Nanobody variants against the AFAP1L1 PH domain

The starting design was a 126-residue nanobody that laid its long third binding loop, CDR3, across the strands of the PH domain of human actin filament-associated protein 1-like 1 (AFAP1L1). All structures here were computed, and each verdict on binding is a prediction drawn from a modeled interface, not a measurement.

Target sequence: EVPCCGYLNVLVNQGWKERWCRLKCNTLYFHKDHMDLRTHVNAIALQGCEVAPGFGPRHPFAFRILRNRQEVAILEASCSEDMGRWLGLLLVEMG

Starting nanobody: EVQLVESGGGVVQPGGSLRLSCAASGFTISDFVMYWYRQAAGIERELIASISPDGITQYVDSVKGRFTISRDNSENTMYLQMNSLRAEDTGLYYCARPTTALYFDDFGSNGEYSYWGQGTLVTVSS

This is the structural model for those sequences.
Amino acid sequence: EVPCCGYLNVLVNQGWKERWCRLKCNTLYFHKDHMDLRTHVNAIALQGCEVAPGFGPRHPFAFRILRNRQEVAILEASCSEDMGRWLGLLLVEMG
Amino acid sequence: EVQLVESGGGVVQPGGSLRLSCAASGFTISDFVMYWYRQAAGIERELIASISPDGITQYVDSVKGRFTISRDNSENTMYLQMNSLRAEDTGLYYCARPTTALYFDDFGSNGEYSYWGQGTLVTVSS
């Protein structure tokens, strides 16, 4: 099965921040890097969510996780292949 | 239909107090890190305080011990209690919500991707 983790740029109020993202048990987890799993990070429960490609013209590999038509997260992959991988992983996990 | 409406600004003497309100609609205020910013004339907006969904508060050094951010989830409203006001606190005060609910435990951000209220003016006059 394809890897359920990798680095993504995550849009927060401070701008874009790179995080090690890990998909497990219908939840997307965020870590500072792949070696520091004990660090407090946030997570998004994916129940009731959907995923959509696109955010703006300056971010062609960005995609959004939505719940109730509201952006829960805006994420940016490193290339179109990585974006496709994440979109596929998220769609399978969300059902 | 995200809306933020600030109120409670006014004219106050140095050493005085004011309580600002930020009424939120179109979203649940406790789902987001919420921010207070201020802007003096001719200067960029300055982040001064934040409150996380978990209730953790953070402040810029210039307001620590004088300002208190809080919220009332039943009223969907955030507050800024400002005590021991100084002339340099004069400015337009804005509340802000980030674009998404996702946050990390970092402080110190610009509001580049935020929703803003109209601002409420605070004047500390000698």

Numbering runs sequentially along each chain and follows no antibody scheme. The nanobody's Thr100 rested on the target strand from Glu71 to Ile74, while its Leu102 and Phe104 shared a largely hydrophobic patch around target Val10 and Phe30. Nearby, a polar target loop offered Asn13 to the nanobody's Tyr35, Tyr37 and Ser114, and Gln14 to its Asp106. Each round changed the best nanobody so far, called the reference, and was judged against it.

1. The first round changed leucine 102 to phenylalanine and tyrosine 103 to serine. Leu102 had nestled against target Val10, Phe30, Asn42 and Ile44 and paired backbones with Val72, while Tyr103 made a backbone hydrogen bond to target Asn42. Together the changes were predicted to impair binding. No reliable pose emerged, and the blame could not be divided between them.

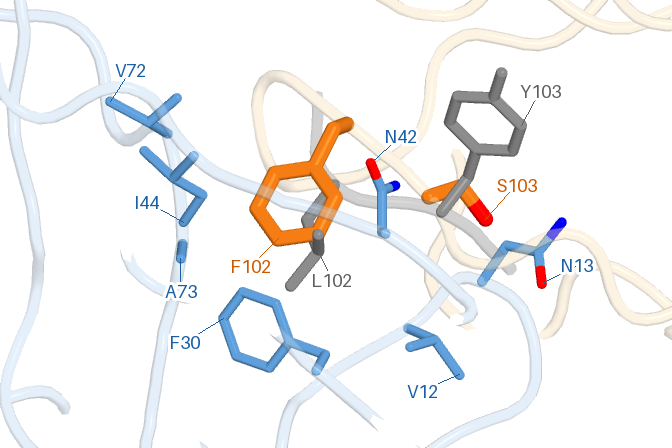
Leucine 102 to phenylalanine and tyrosine 103 to serine, with old side chains in gray, new ones in orange, and target residues including Phe30, Asn42 and Ile44 in blue. These views use one predicted model apiece and draw its polar contacts as dashes; the text follows the consensus of the predictions, so the two can differ.

2. Next came leucine 102 to alanine, on its own, at the same hydrophobic patch. This variant was expected to be a weaker binder. It could not be placed on the target with confidence, plausibly because a lone methyl group cannot cover the surface that leucine reached.

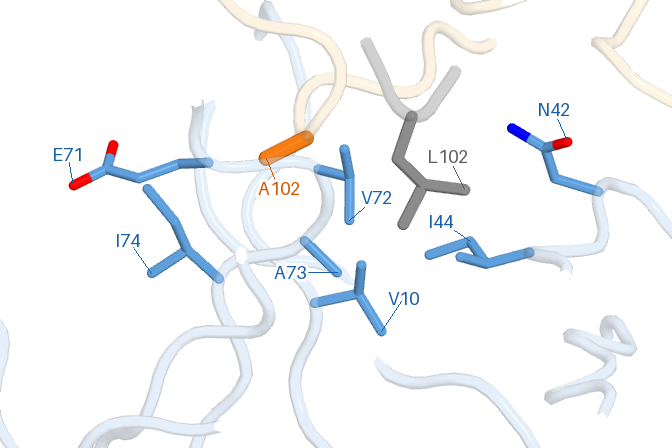
Leucine 102 to alanine, near target Val10, Ile44 and Val72.

3. Changing aspartate 106 to glutamate lengthened a residue that had formed a salt bridge with target Lys17 and met Gln14 through packing and a backbone hydrogen bond. The effect was predicted to be neutral, and the reference stayed. Glu106 bridged to target Arg19 instead, and the nanobody's Thr100 lost contact with target Val72. One charge pairing may simply have stood in for another.

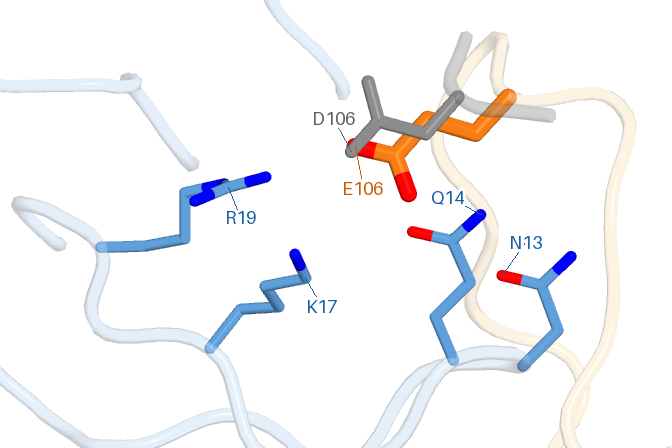
Aspartate 106 to glutamate, with target Gln14, Lys17 and Arg19.

4. This round changed threonine 100 to isoleucine, where the threonine had lain along target Glu71, Val72, Ala73 and Ile74. The change was predicted to be deleterious, and the model found no dependable pose. Both residues branch close to the backbone, so the likely trouble was isoleucine's extra bulk or its lack of a hydroxyl.

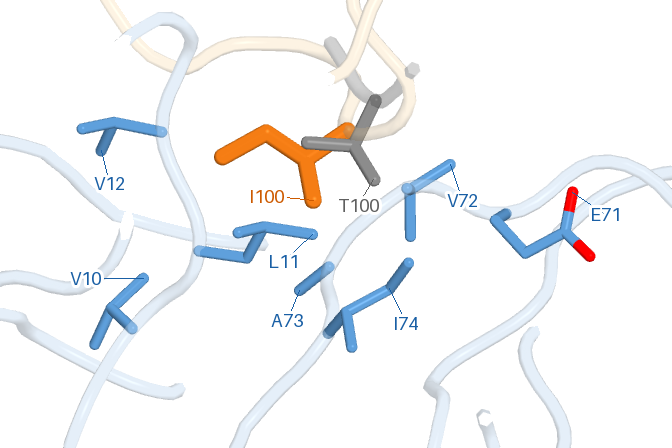
Threonine 100 to isoleucine, beside target Leu11 and Glu71 through Ile74.

5. In CDR1, tyrosine 35 to arginine replaced a ring that had leaned on target Asn13. A weaker binder was expected. The variant's placement was uncertain, but a flexible, charged chain may be a poor substitute for a flat ring against the asparagine's amide.

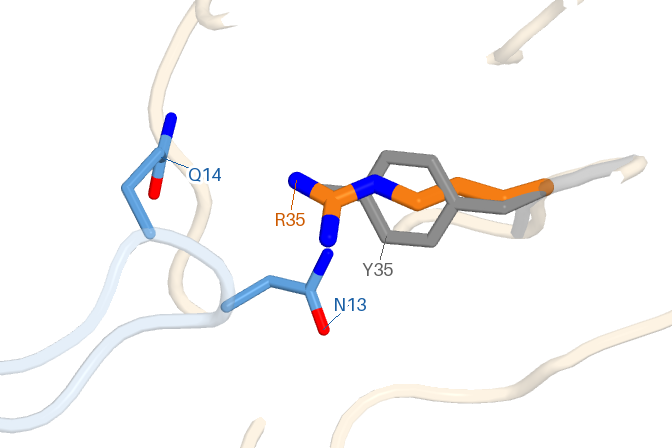
Tyrosine 35 to arginine, with the variant laid onto the earlier design's pose near target Asn13 and Gln14.

6. Leucine 102 to tyrosine returned to the residue lodged among target Val10, Phe30, Asn42 and Ile44. It was predicted to impair binding and gave no trustworthy pose. With alanine also faring poorly, the patch seemed to suit a medium-sized aliphatic side chain better than a tiny one or a large ring.

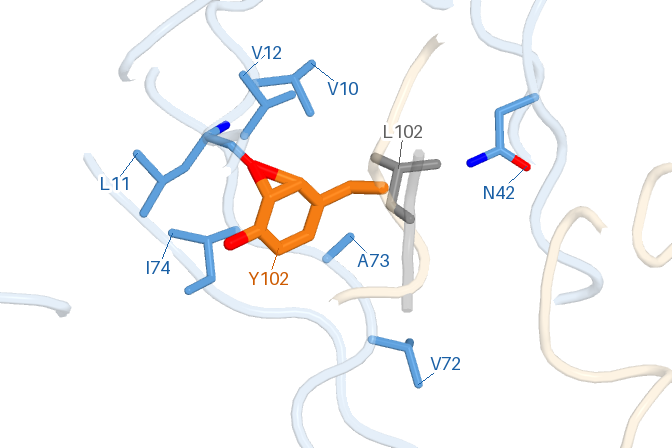
Leucine 102 to tyrosine, with target Val10, Asn42 and Val72.

7. Another CDR1 change, phenylalanine 27 to methionine, involved a residue that only grazed target Gln70. The result was expected to be a weaker binder, and its pose was unresolved. So faint a contact hardly explains this. Phenylalanine here often supports the fold of CDR1 in antibodies, so the cost may have arisen within the nanobody.

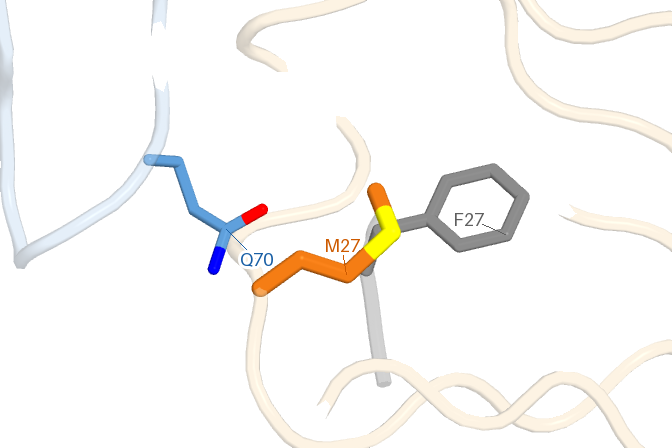
Phenylalanine 27 to methionine, near target Gln70.

8. Threonine 100 to isoleucine was then paired with asparagine 110 to threonine. Thr100 had covered target Glu71 through Ile74, whereas Asn110 just brushed target Asn13. The pair was predicted to be deleterious, leaving the starting design as the reference. No clear pose formed. Isoleucine had already been unfavorable alone, and the second change evidently did not rescue it.

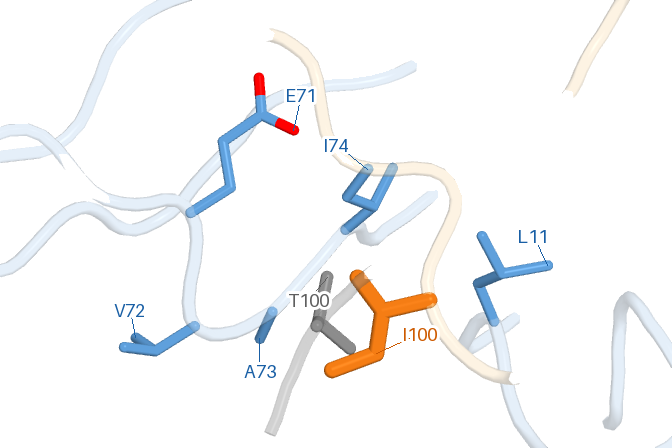
Threonine 100 to isoleucine, with target Leu11, Glu71 and Ile74.

9. This round combined proline 98 to serine with glycine 108 to serine. Pro98 had no lasting target contact, and Gly108 only skimmed target Gln14. The combination was predicted to improve binding and became the reference. Ser108 settled against Gln14, while Ser98 found no steady partner. Elsewhere, the nanobody's Phe32 reached target Gln70 and its Ala101 paired backbones with target Val72, although Leu102 let go of target Val10 and Asp106 of target Lys17. The added side chain at 108 offered a plausible explanation, but this round did not separate the two changes.

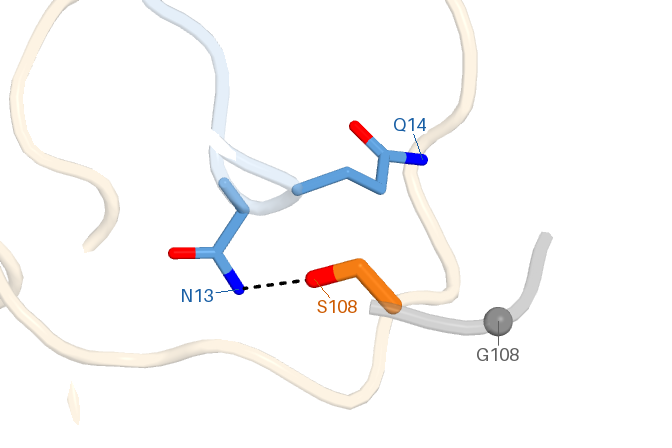
Glycine 108 to serine, beside target Asn13 and Gln14.

10. With both serines carried forward, threonine 99 to isoleucine altered a residue in glancing contact with target Leu11, Glu71 and Ile74. The variant was expected to be a stronger binder and took over as the reference. Ile99 pressed against target Val12 and made a backbone hydrogen bond to Asn13. Its larger nonpolar surface probably outweighed two losses: a salt bridge from nanobody Glu112 to target Arg58, and the contact of nanobody Tyr113 with target Phe55.

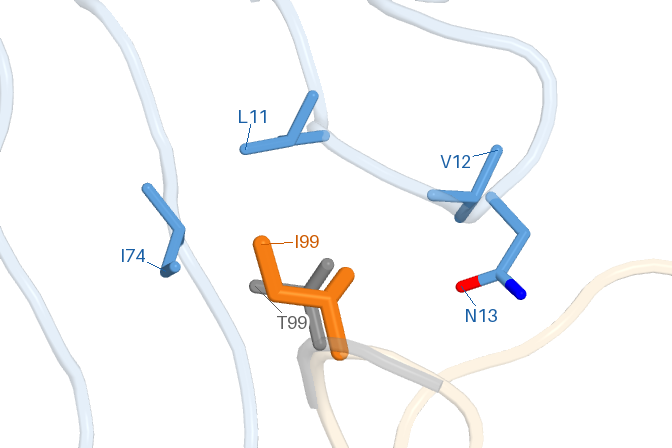
Threonine 99 to isoleucine, among target Leu11, Val12, Asn13 and Ile74.

11. Isoleucine 99 to tyrosine and leucine 102 to tyrosine came together. Ile99 had engaged target Val12 and Asn13, while Leu102 in this reference touched target Val10, Phe30, Asn42, Ile44 and Ala73 and bonded to the Val72 backbone. The changes were predicted to impair binding severely. No convincing pose remained. Two bulky rings may have crowded the interface, though tyrosine 99 was never tested alone.

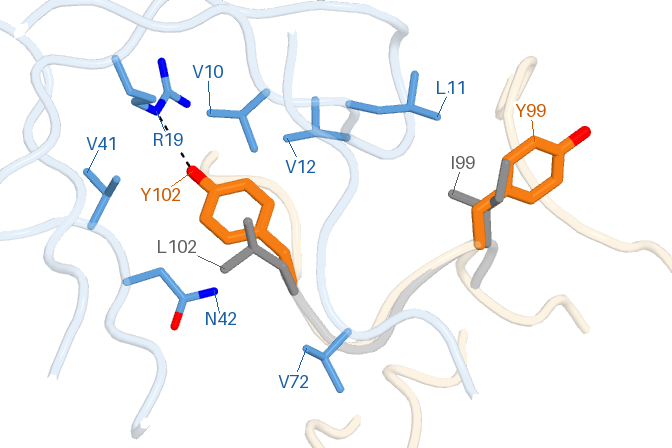
Isoleucine 99 and leucine 102 each changed to tyrosine, near target Val10, Val12, Asn42 and Val72.

12. The next pair was serine 98 to tyrosine and threonine 100 to lysine. Ser98 had lightly touched target Asn13, and Thr100 still sat along target Glu71 through Ile74. A far weaker binder was expected, and the complex could not be modeled reliably. Both replacements were much larger than the originals, so either could have kept the loop from lying close.

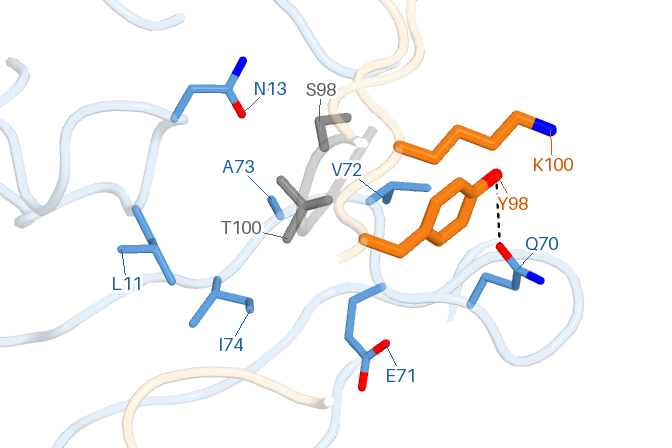
Serine 98 to tyrosine and threonine 100 to lysine, with target Asn13 and Gln70 through Ile74.

13. Tyrosine 103 to glycine removed the side chain from a residue that made a backbone hydrogen bond to target Asn42. This was predicted to be strongly deleterious. Gly103 merely brushed target Val12 and Asn13. The nanobody's Ala101 and Leu102 lost their backbone bonds to target Glu71 and Val72, respectively, and Leu102 left target Ala73, though Asp105 gained a salt bridge to target Arg19. Glycine's flexibility may have loosened the pairing between loop and strand.

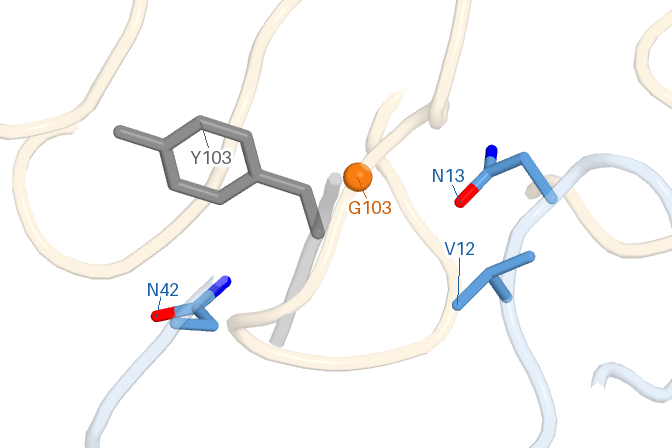
Tyrosine 103 to glycine, with target Val12, Asn13 and Asn42.

14. Threonine 100 to isoleucine was tried on the current reference, where the threonine kept its contacts with target Glu71 through Ile74. Here the variant was expected to be a much weaker binder, again without a settled pose. The intervening changes had apparently not relaxed this position's preference for a small, hydroxyl-bearing residue.

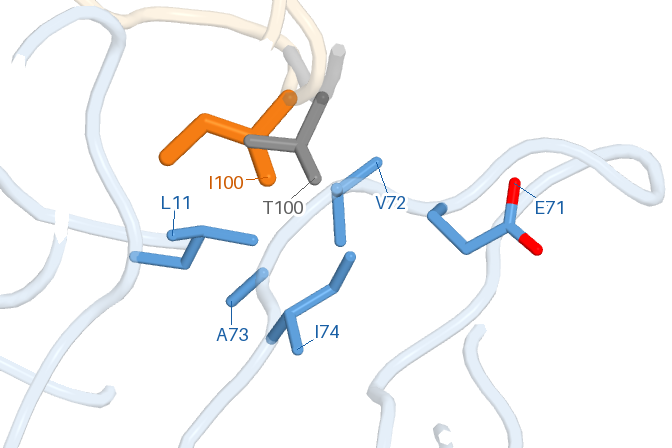
Threonine 100 to isoleucine, alongside target Leu11, Val72 and Ala73.

15. Tyrosine 103 to serine, now alone, revisited the residue bonded to target Asn42. It was predicted to impair binding greatly. Ser103 kept that backbone bond, while the nanobody's Ser109 gained contact with target Gln14 and its Ser114 lost a hydrogen bond to target Asn13. These modest shifts do not account for so large an effect. Taken with the glycine result, it suggested that the tyrosine ring helps hold CDR3 in shape.

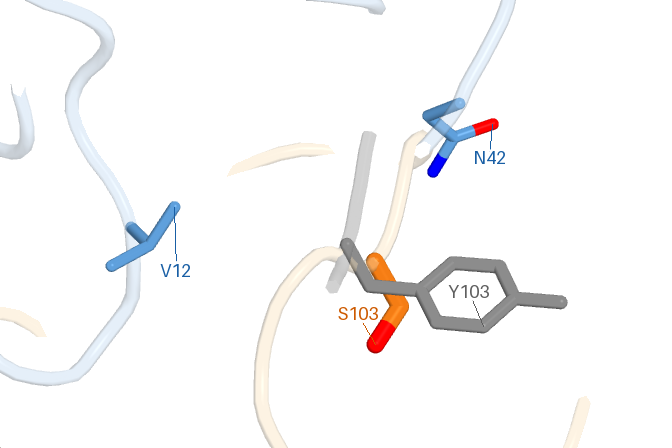
Tyrosine 103 to serine, near target Val12 and Asn42.

16. Aspartate 106 to lysine reversed the charge of a residue that by then made only a backbone hydrogen bond to target Gln14. The change was predicted to be beneficial and entered the reference. Lys106 had no persistent target contact, but the nanobody's Phe104 now lay against target Lys17. The benefit may have come indirectly from a shift in the loop, as the lysine's own contacts did not explain it.

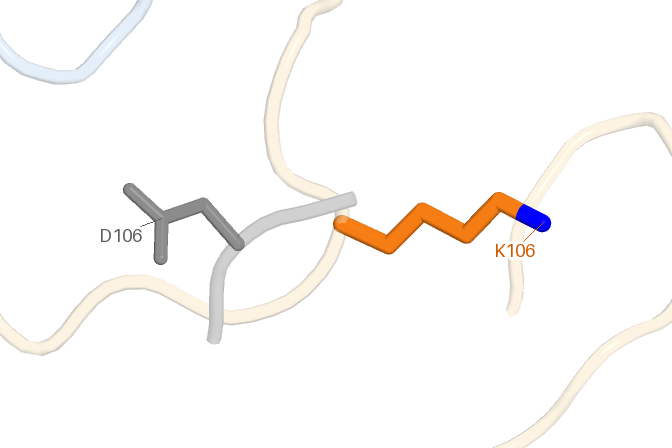
Aspartate 106 to lysine, with the old binder laid onto the new pose and no target residue close enough to be drawn.

17. Serine 98 to proline put the starting residue back at a position that faintly touched target Asn13. The variant was expected to be a stronger binder and became the reference. Pro98 rested on Asn13, and Thr100 gained a hydrogen bond to the backbone of target Leu11. Ile99 traded target Val12 and Asn13 for the hydrophobic Phe55 and Ile74. Proline's rigidity probably helped position its neighbors, which also hinted that Ser108 had supplied the gain in round 9.

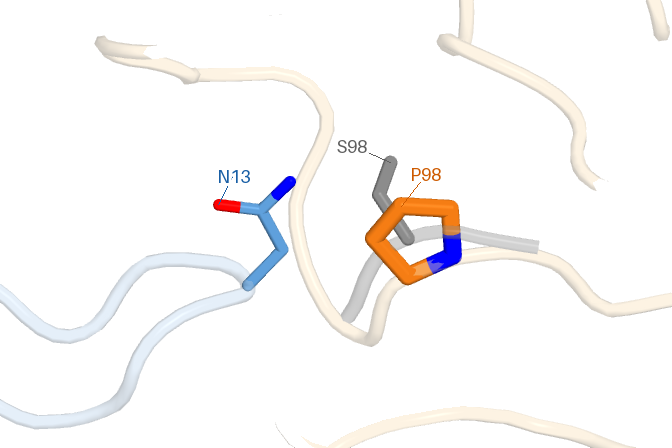
Serine 98 to proline, beside target Asn13.

18. Serine 108 to glycine likewise restored a starting residue. Ser108 had made a backbone hydrogen bond to target Asn13 and held Gln14 through both packing and a hydrogen bond. The change was predicted to be highly deleterious, so the serine stayed. Gly108 kept only a trace of contact with Gln14, and the nanobody's Phe27 came away from target Gln70. This single change supported the view that serine fastens CDR3 to the polar target loop.

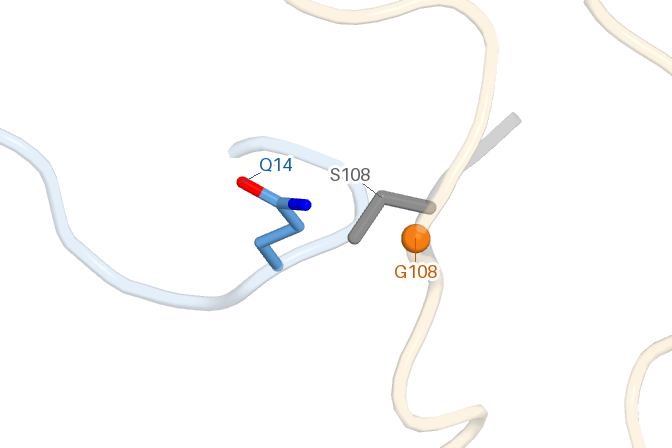
Serine 108 to glycine, next to target Gln14.

The best design overall came from round 17. It differed from the start by threonine 99 to isoleucine, aspartate 106 to lysine and glycine 108 to serine. Its interface was modeled with confidence, and it was expected to be a far stronger binder than the starting nanobody.

Final nanobody: EVQLVESGGGVVQPGGSLRLSCAASGFTISDFVMYWYRQAAGIERELIASISPDGITQYVDSVKGRFTISRDNSENTMYLQMNSLRAEDTGLYYCARPITALYFDKFSSNGEYSYWGQGTLVTVSS

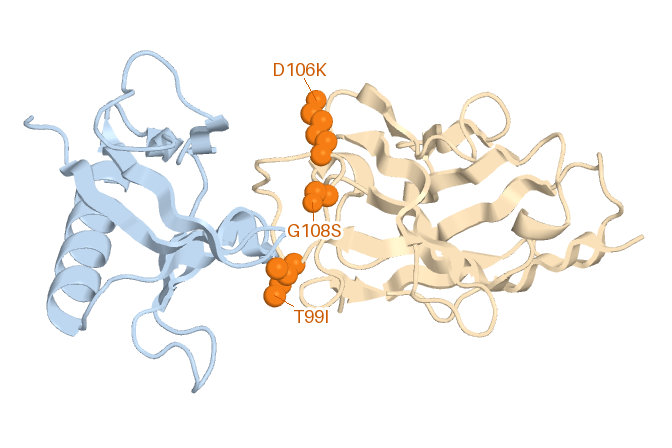
The whole final complex, with the target in pale blue, the nanobody in pale orange and the side chains that differ from the start as orange spheres.

For this target, the predictions favor a CDR3 that pairs with a strand and covers the hydrophobic surface beside it. In the best design, nanobody Ala101 and Leu102 supplied the backbone bonds to target Glu71 and Val72. Around them, the preferred side chains were a nonpolar isoleucine at 99 for target Phe55 and Ile74, a small threonine at 100 that could bond to target Leu11, and a medium-sized leucine at 102 for target Phe30 and Ile44. The nanobody's Phe104, never varied, spread its ring over a patch including target Val10, Val12 and Phe30.

The target's Asn13 and Gln14 called for hydrogen-bonding partners, notably serine at nanobody position 108. Proline at 98 and tyrosine at 103 were favored, probably for loop shape, and lysine was preferred to aspartate at 106 despite forming no salt bridge. The predictions argue against larger side chains at 100, alanine or tyrosine at 102, small residues at 103, glycine at 108, and replacing the CDR1 rings with methionine at 27 or arginine at 35.